The starting design is an antibody Fv modelled against a response regulator receiver protein from Virgisporangium.

Target: MSRIVTMDGSPELAAELADVLPRQWRMSTDDPRWVDAIVLVRPDRMRVKRTRAEYPDTPILALVDHDAPVAEVVGVLEAGADACVRDGRPDLVGDHLRAYSGNTPRRFSAA

Starting design: VH: DVQLQESGPGLVKPSQSLSLTCSVTGYSITSGYAWSWIRQFPGNKLEWMGYIDYQGITRFNPSLKSRFSITRDTSKNQFFLKLNSVTTEDTATYYCTRVDGKNLAAFFWGQGTSVTVSS VL: DIQLTQTTSSLSASLGDRVTISCRASQDVNKYLNWYQQKPDGTVKLLIYYSSKLNSGVPSRFTASGSGRDYSLAISNLEQEDIATYFCQQTNSPPATFGGGTKLEIK

Predicted starting complex, target first:
């Protein structure tokens, strides 16, 4: 079964992520309506909140800068992201997507 | 001037496979969009069956389970439906469409082809 | 699956009238709601997409609106060519689903 992940921006990061995806996953930058996961590149809290409102049940991963402060990481998780990954670790993004392919949505709590 | 045209047998026996072709002119099926099948039962109920997009990615209605597939021949600019193990409940008019990715709206439709499943 | 209900299955009106066709979803479809016209000969065309956007070539007497679960299509200044069955479709979530249709007749 093919699964679609969407990611805006950064062709370099998209290519790196494509290298770590399971074979059923495809990267799309065309903003298709039916997606199985969303990667937000350096989102602020409001963008995460708007995305969660539009996609209540879809996994959302937030990519933050390598040196992002802990408060920023907590903020995007509180706003509704399921995971937060620093830019230098596309392998961790792939690991999260692989876990979502296991059928059960996972949520990360800021508490 | 994008045009879609369905073709295939109008009569199929129960337990056999239904195969239909959509021939597309005026646009390459690998250049964009998604290419879908929709059927209309007696009594006018419409059912989305599935699509194959320009990259070759497919999505199918779970109601068809494993009986249904969509394939394509990009050199002929055609895409196909195959529905296995048909019953009289598969009697319908079958339409092929071109669908955008953002709205999943069918901006172009074929004329439809009537298929009867009967012994 | 998201169910769409078009409560009115058949509607009769006069030339020049304005009619409204309703579509209610079983859950929020976030304006991913399309409207199609099917003529008596079986030909189908898209009228409206994303709740209210008019497809190219469709007369401006067709309008539509809605949000959440409740959507409607309005046809003003009815003409003979509007004899058709009208279907709503949600595409918010797979599988895409259709309403049962509203057949418009002109007396």
């Amino acid at each position: 079964m093919s699964r679609i992940v969407t990611m805006d921006g950064s062709p370099e990061l998209a290519a790196e992520l494509a290298d770590v995806l399971p074979r059923q996953w495809r990267m799309s930058t065309d903003d298709p309506r039916w997606v199985d996961a969303i990667v937000l590149v350096r989102p602020d809290r409001m963008r995460v909140k708007r995305t969660r409102a539009e996609y209540p049940d879809t996994p959302i991963l937030a990519l933050v800068d390598h040196d992002a402060p802990v408060a920023e990481v907590v903020g995007v998780l509180e706003a509704g992201a399921d995971a937060c990954v620093r830019d230098g670790r596309p392998d961790l993004v792939g690991d999260h997507l692989r876990a979502y392919s296991g059928n059960t949505p996972r949520r990360f709590s800021a508490a | 001037d994008v045009q879609l045209q369905e073709s295939g047998p109008g009569l199929v026996k129960p337990s056999q496979s239904l195969s239909l072709t959509c021939s597309v002119t005026g646009y390459s099926i690998t250049s964009g969009y998604a290419w879908s099948w929709i059927r209309q039962f007696p009594g006018n109920k419409l059912e989305w069956m599935g699509y194959i997009d320009y990259q070759g990615i497919t999505r199918f209605n779970p109601s068809l389970k494993s009986r249904f597939s969509i394939t394509r021949d990009t050199s002929k600019n055609q895409f196909f439906l195959k529905l296995n193990s048909v019953t009289t409940e598969d009697t319908a008019t079958y339409y092929c469409t071109r669908v955008d990715g953002k709205n999943l709206a069918a901006f172009f439709w074929g004329q439809g082809t009537s298929v009867t499943v009967s012994s | 699956d998201i169910q769409l209900t078009q409560t009115t299955s058949s509607l009769s009106a006069s030339l020049g009238d304005r009619v409204t066709i309703s579509c209610r979803a079983s859950q929020d479809v976030n304006k991913y709601l399309n409207w199609y016209q099917q003529k008596p000969d079986g030909t189908v065309k898209l009228l409206i997409y994303y709740s209210s956007k008019l497809n190219s070539g469709v007369p401006s007497r067709f309008t539509a609106s809605g949000s959440g679960r409740d959507y409607s299509l309005a046809i003003s200044n009815l003409e003979q060519e509007d004899i058709a069955t009208y279907f709503c479709q949600q595409t918010n979530s797979p599988p895409a689903t259709f309403g049962g249709g509203t057949k418009l007749e002109i007396k």

Numbering is sequential along each chain. Binder residues are marked heavy or light, and unmarked residues belong to the target. All structures and changes in binding here come from computation, not experiment.

The Fv surrounds the target's W34 with heavy W48, Y51, R59 and L104 and light P94 and A96. Next door, R33 lies against light Y32 and hydrogen-bonds to heavy G101 and light N92. Salt bridges join heavy R59 to D36 and heavy K102 to D31.

The first mutant is heavy L104M, at a CDR-H3 leucine resting on R33 and W34. Predicted binding is essentially unchanged, so the start remains the working design. Methionine contacts only W34, and is probably a comparable hydrophobic partner for the ring.

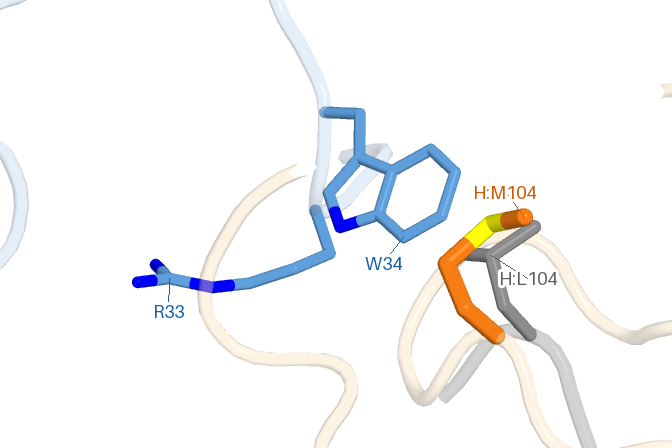
Heavy L104M beside R33 and W34, with the old side chain gray, the new one orange and target residues blue. The close-ups each come from a single predicted structure, whose polar contacts are dashed; the text follows the consensus of the predictions, so the two can differ.

Heavy Y54L + heavy K102V + light T91V + light P94D changes residues that respectively hydrogen-bond to D30, pair with D31, bond through the backbone to W34 and lean on W34. The predicted loss is large, and no reliable pose emerges. Removing a salt bridge may contribute, but no swap can be singled out.

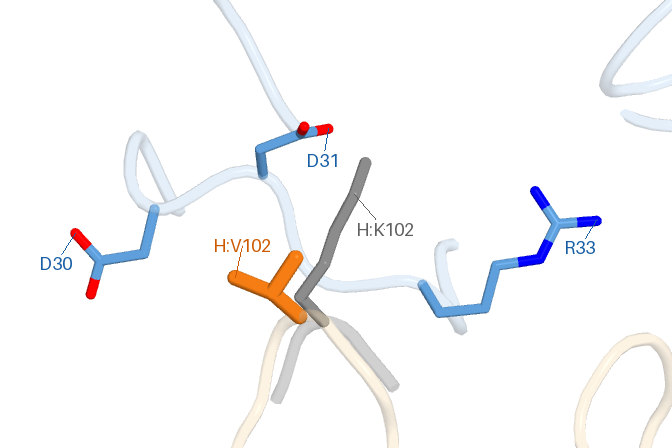
Heavy K102V overlaid on the earlier pose, with D30, D31 and R33.

Heavy Y54W + heavy R59S + heavy G101A + light Y32T alters, in order, the partners of D30, of W34 and D36, of the R33 backbone, and of R33 and E54. This is a much poorer predicted binder, with uncertain placement. Serine and threonine may be too short to replace arginine and tyrosine.

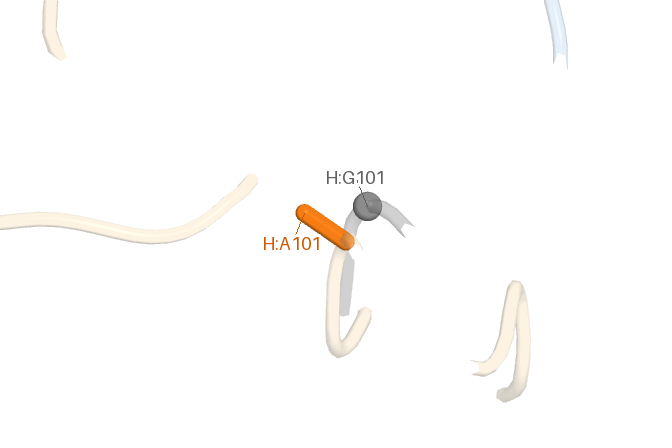
Heavy G101A overlaid on the earlier pose.

In heavy A34Y + light N55Q + light S93K + light P94E, the first two sites have no lasting target contact, while in CDR-L3 the serine grazes W34 and the proline rests on it. The result is a predicted gain and becomes the working design. Light K93 forms a salt bridge with D57, light E94 still lies against W34, heavy Y34 brushes D30 and P32, and light Q55 stays clear. Heavy R59 stops packing against W34, as does heavy L104 against R33. The new charge pair plausibly helps, though it is not tested alone.

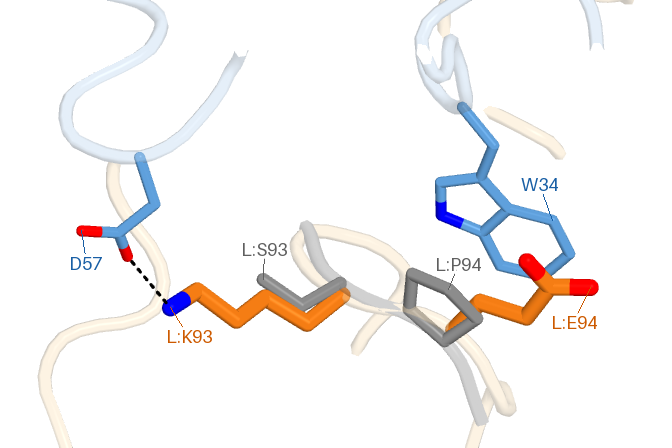
Light S93K + light P94E with W34 and D57.

Light P95V replaces a CDR-L3 proline that only skims W34. It is computed to be strongly unfavorable. Valine makes no stable contact, the bridge from light K93 to D57 disappears, and heavy K102 no longer packs against D31. The proline probably shapes the loop for its neighbors.

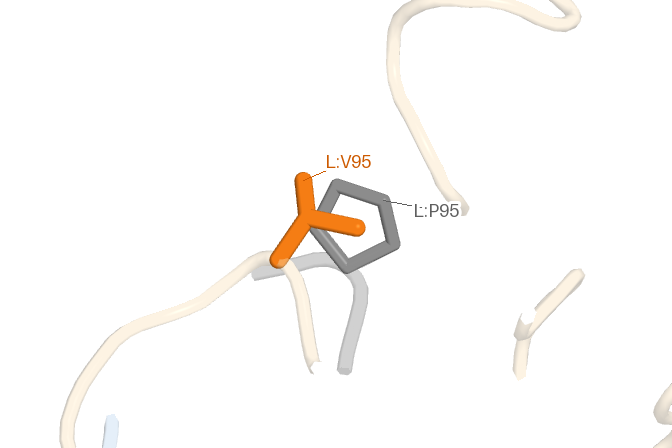
The site of light P95V.

Heavy T58R changes a CDR-H2 residue in faint contact with S2. A predicted loss follows. Arginine finds no steady partner, and the contacts offer little further explanation.

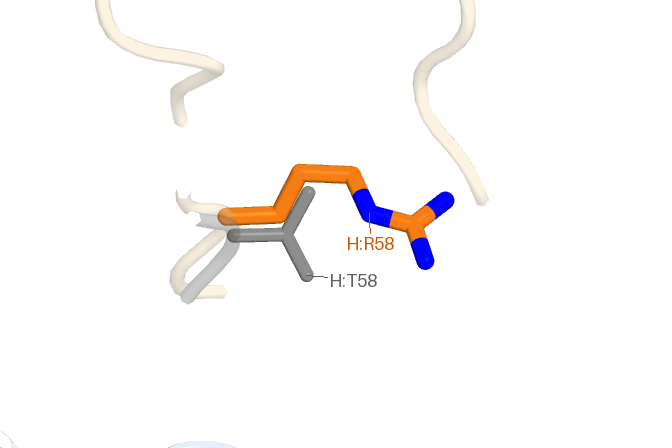
The site of heavy T58R.

Next is heavy Y34M + Y51S + R59Q + K102G. The first tyrosine brushes D30 and P32, the second flanks W34, the arginine pairs with D36, and the lysine now engages D31, E54 and Y55. Predicted binding falls sharply, leaving no dependable pose. Stripping positive charges from an acidic surface and a ring from beside W34 could both matter.

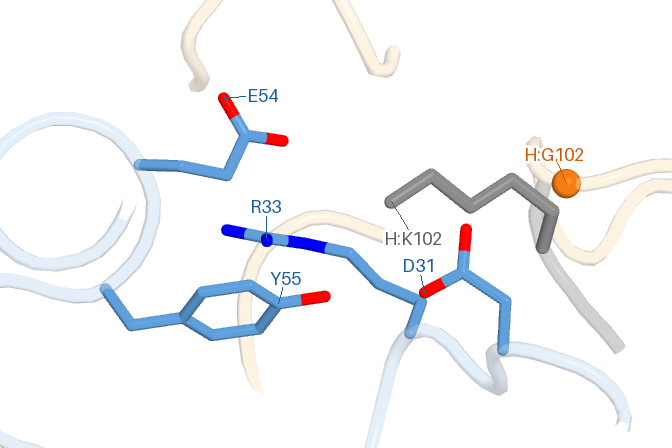
Heavy K102G overlaid on the earlier pose, with D31, R33, E54 and Y55.

Heavy Y34R + K102R + L104Y revisits that lysine and the tyrosine near D30 and P32, along with the leucine on W34. The mutant is a far poorer predicted binder and cannot be placed reliably. Bulkier CDR-H3 side chains may fit badly even with the charge preserved.

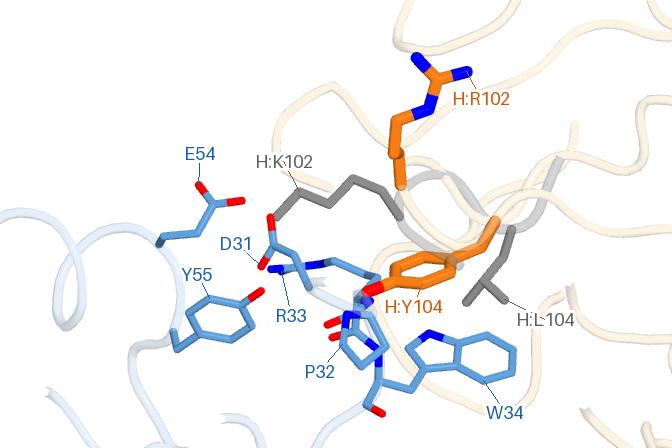
Heavy K102R + L104Y overlaid on the earlier pose, with D31, R33, W34 and E54.

Heavy Y34W + heavy Y51Q + light Y32D + light N92L replaces the tyrosines by D30, on W34 and between R33 and E54, plus an asparagine bonded to R33. It gives a large predicted loss and no trustworthy new contacts. One possible cause is repulsion between light D32 and the target's E54.

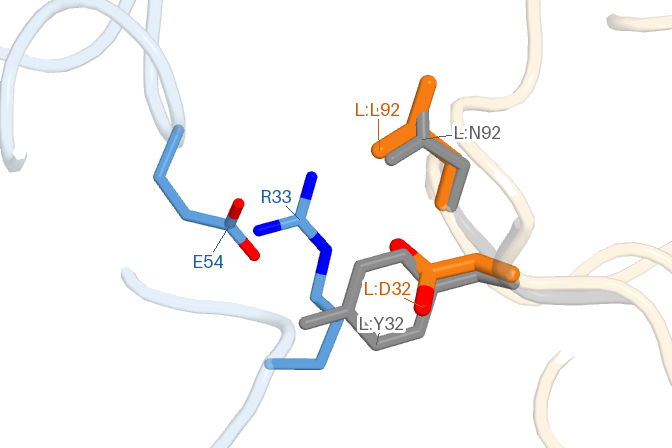
Light Y32D + light N92L overlaid on the earlier pose, with R33 and E54.

In heavy Y54S + light N30S + light Y32F + light A96R, the heavy tyrosine grazes D30, both CDR-L1 residues hydrogen-bond to E54, and the alanine abuts W34. The combination is computed to be highly unfavorable, with its pose unresolved. Phenylalanine lacks a hydroxyl for E54, and arginine may crowd W34.

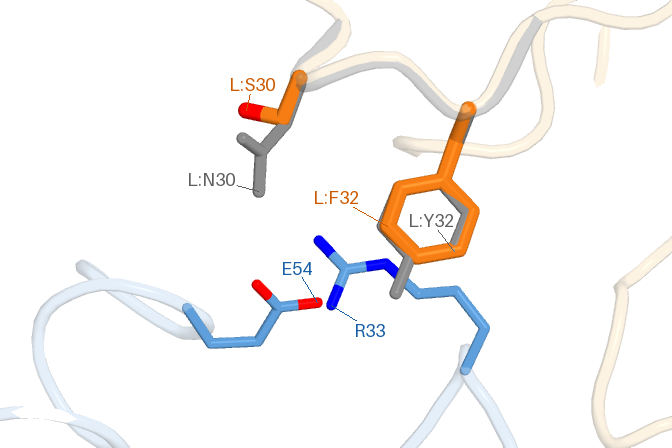
Light Y32F + light N30S overlaid on the earlier pose, with R33 and E54.

Heavy T58E + V99T + L104M changes the threonine near S2, a CDR-H3 valine without steady contact, and the leucine on W34. This better predicted binder becomes the working design. Heavy E58 skims M1 and S2, heavy T99 stays off the target, and heavy M104 holds W34. Elsewhere, heavy Y34 bonds to D30 and settles on P32, heavy Y54 bonds to T29, and heavy K102 loses its packing on D31. Methionine alone was neutral, which suggests that the other swaps, or the combination, reseat the loops.

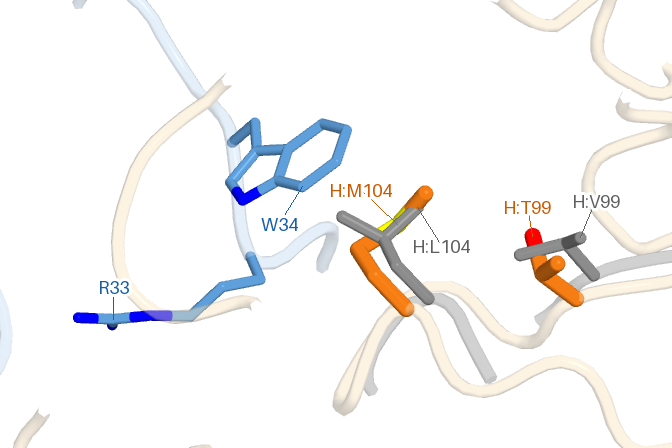
Heavy L104M + V99T with R33 and W34.

Heavy Y51A + light N30S + light Y32H replaces a ring on W34, an asparagine now just reaching R33 and E54, and a ring lying against both. The predicted loss is large. Alanine and serine make no stable contact, and histidine engages R33 but not E54. Heavy-chain hydrogen bonds around D30 and M27 also shift or break. Less cover for W34 and the release of E54 are likely costs.

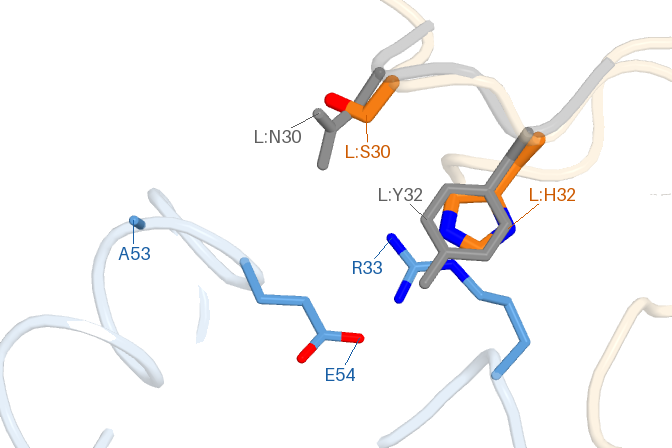
Light Y32H + light N30S with R33, A53 and E54.

Heavy Y54F removes the hydroxyl from a CDR-H2 tyrosine that rests on D30 and hydrogen-bonds to T29 and the D30 backbone. The swap is computed to be favorable and joins the working design. Phenylalanine keeps the packing without those bonds. Perhaps they did not repay the cost of taking the hydroxyl out of water.

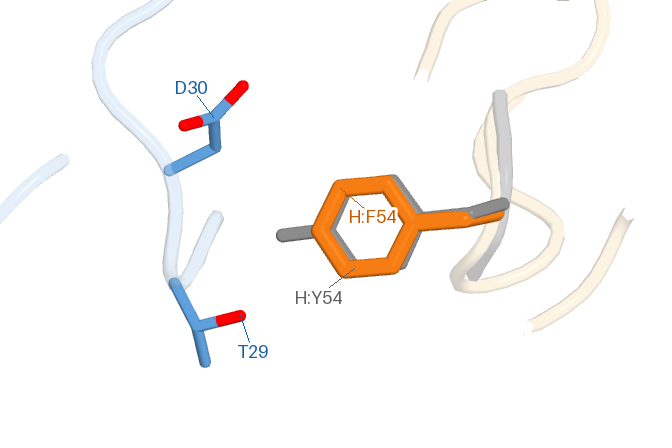
Heavy Y54F with T29 and D30.

Heavy Y34L + Y51V + I57L changes the residues covering D30 and P32, W34, and the patch of I4, R26 and S28. It makes a much poorer predicted binder. Heavy L57 lies on S2, I4 and R26, but heavy L34 and V51 lose touch with the target, and heavy F54 leaves D30. Smaller aliphatic groups apparently cannot reach as the rings do.

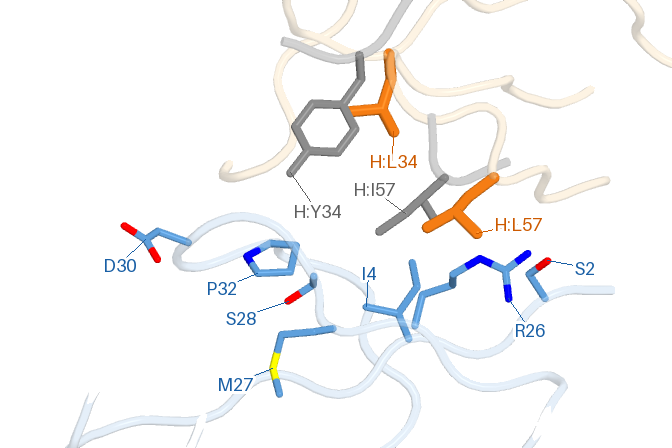
Heavy I57L + Y34L with I4, R26, S28, D30 and P32.

Heavy F54L + heavy F60V + light E94G alters side chains that rest on D30, graze M1 and lie against W34, respectively. A steep predicted loss results. Leucine only brushes R26, valine contacts nothing steadily, and glycine hardly reaches W34. Heavy Y34 trades D30 for R26, which also pairs with heavy D53, suggesting that the binder has slipped.

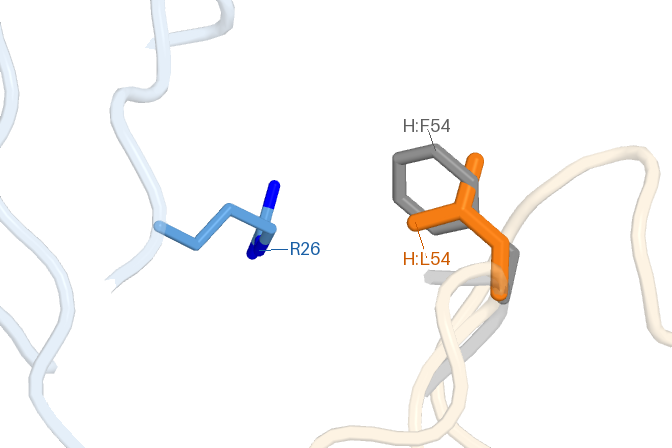
Heavy F54L with R26, the old binder overlaid on the new pose.

Heavy F54Y + I57Q + R59K + G101A changes the ring on D30, the isoleucine over I4, R26 and S28, the arginine spanning M1, S2, I4 and D36, and the glycine bonded to R33. It is computed to be very unfavorable. Tyrosine keeps D30, glutamine covers S2, I4 and R26, and alanine retains the backbone bond while meeting D30 and P32. Lysine holds I4 and D36 but drops M1 and S2, and heavy Q55 releases M27 and S28. Those losses and the restored hydroxyl may share the cost.

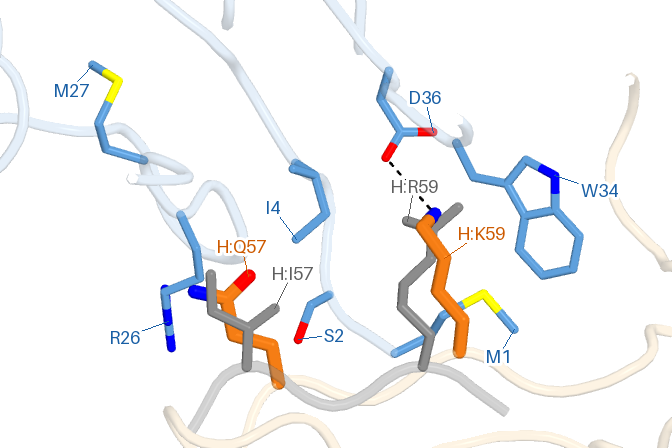
Heavy R59K + I57Q with M1, S2, I4, R26 and D36.

The best design carries heavy A34Y + Y54F + T58E + V99T + L104M and light N55Q + S93K + P94E. It is a far better predicted binder than the start, with a confidently modelled interface.

Final design: VH: DVQLQESGPGLVKPSQSLSLTCSVTGYSITSGYYWSWIRQFPGNKLEWMGYIDFQGIERFNPSLKSRFSITRDTSKNQFFLKLNSVTTEDTATYYCTRTDGKNMAAFFWGQGTSVTVSS VL: DIQLTQTTSSLSASLGDRVTISCRASQDVNKYLNWYQQKPDGTVKLLIYYSSKLQSGVPSRFTASGSGRDYSLAISNLEQEDIATYFCQQTNKEPATFGGGTKLEIK

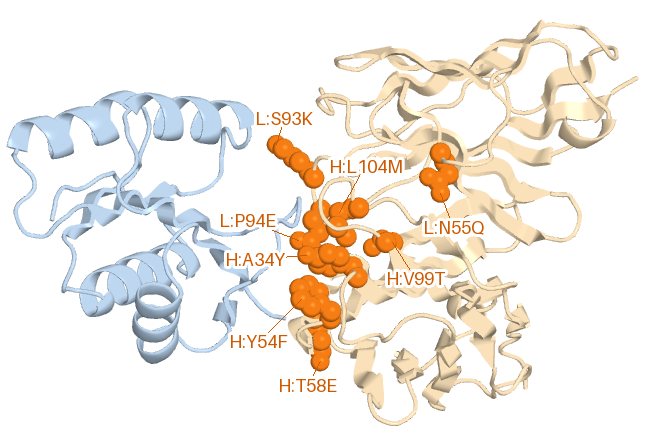
The final complex, with the target pale blue, the binder pale orange and side chains that differ from the start as orange spheres.

The predictions favor enclosing W34 with aromatics at heavy 48 and 51, leucine or methionine at heavy 104, and light E94 and A96. They favor holding R33 with the heavy G101 backbone, light N92 and light Y32, which also bonds to E54. Around this core, the preferred design puts positive charges at heavy 59 and light 93 opposite D36 and D57, tyrosine at heavy 34 and phenylalanine at heavy 54 over D30, polar heavy Q55 along M27 to T29, and hydrophobic heavy I57 on I4 and R26.

Single swaps argue against valine in place of light P95 and arginine at heavy 58. Combined swaps warn, less specifically, against shrinking the interface aromatics, crowding W34, or replacing heavy R59 or heavy K102, although that lysine is not among the final design's main contacts.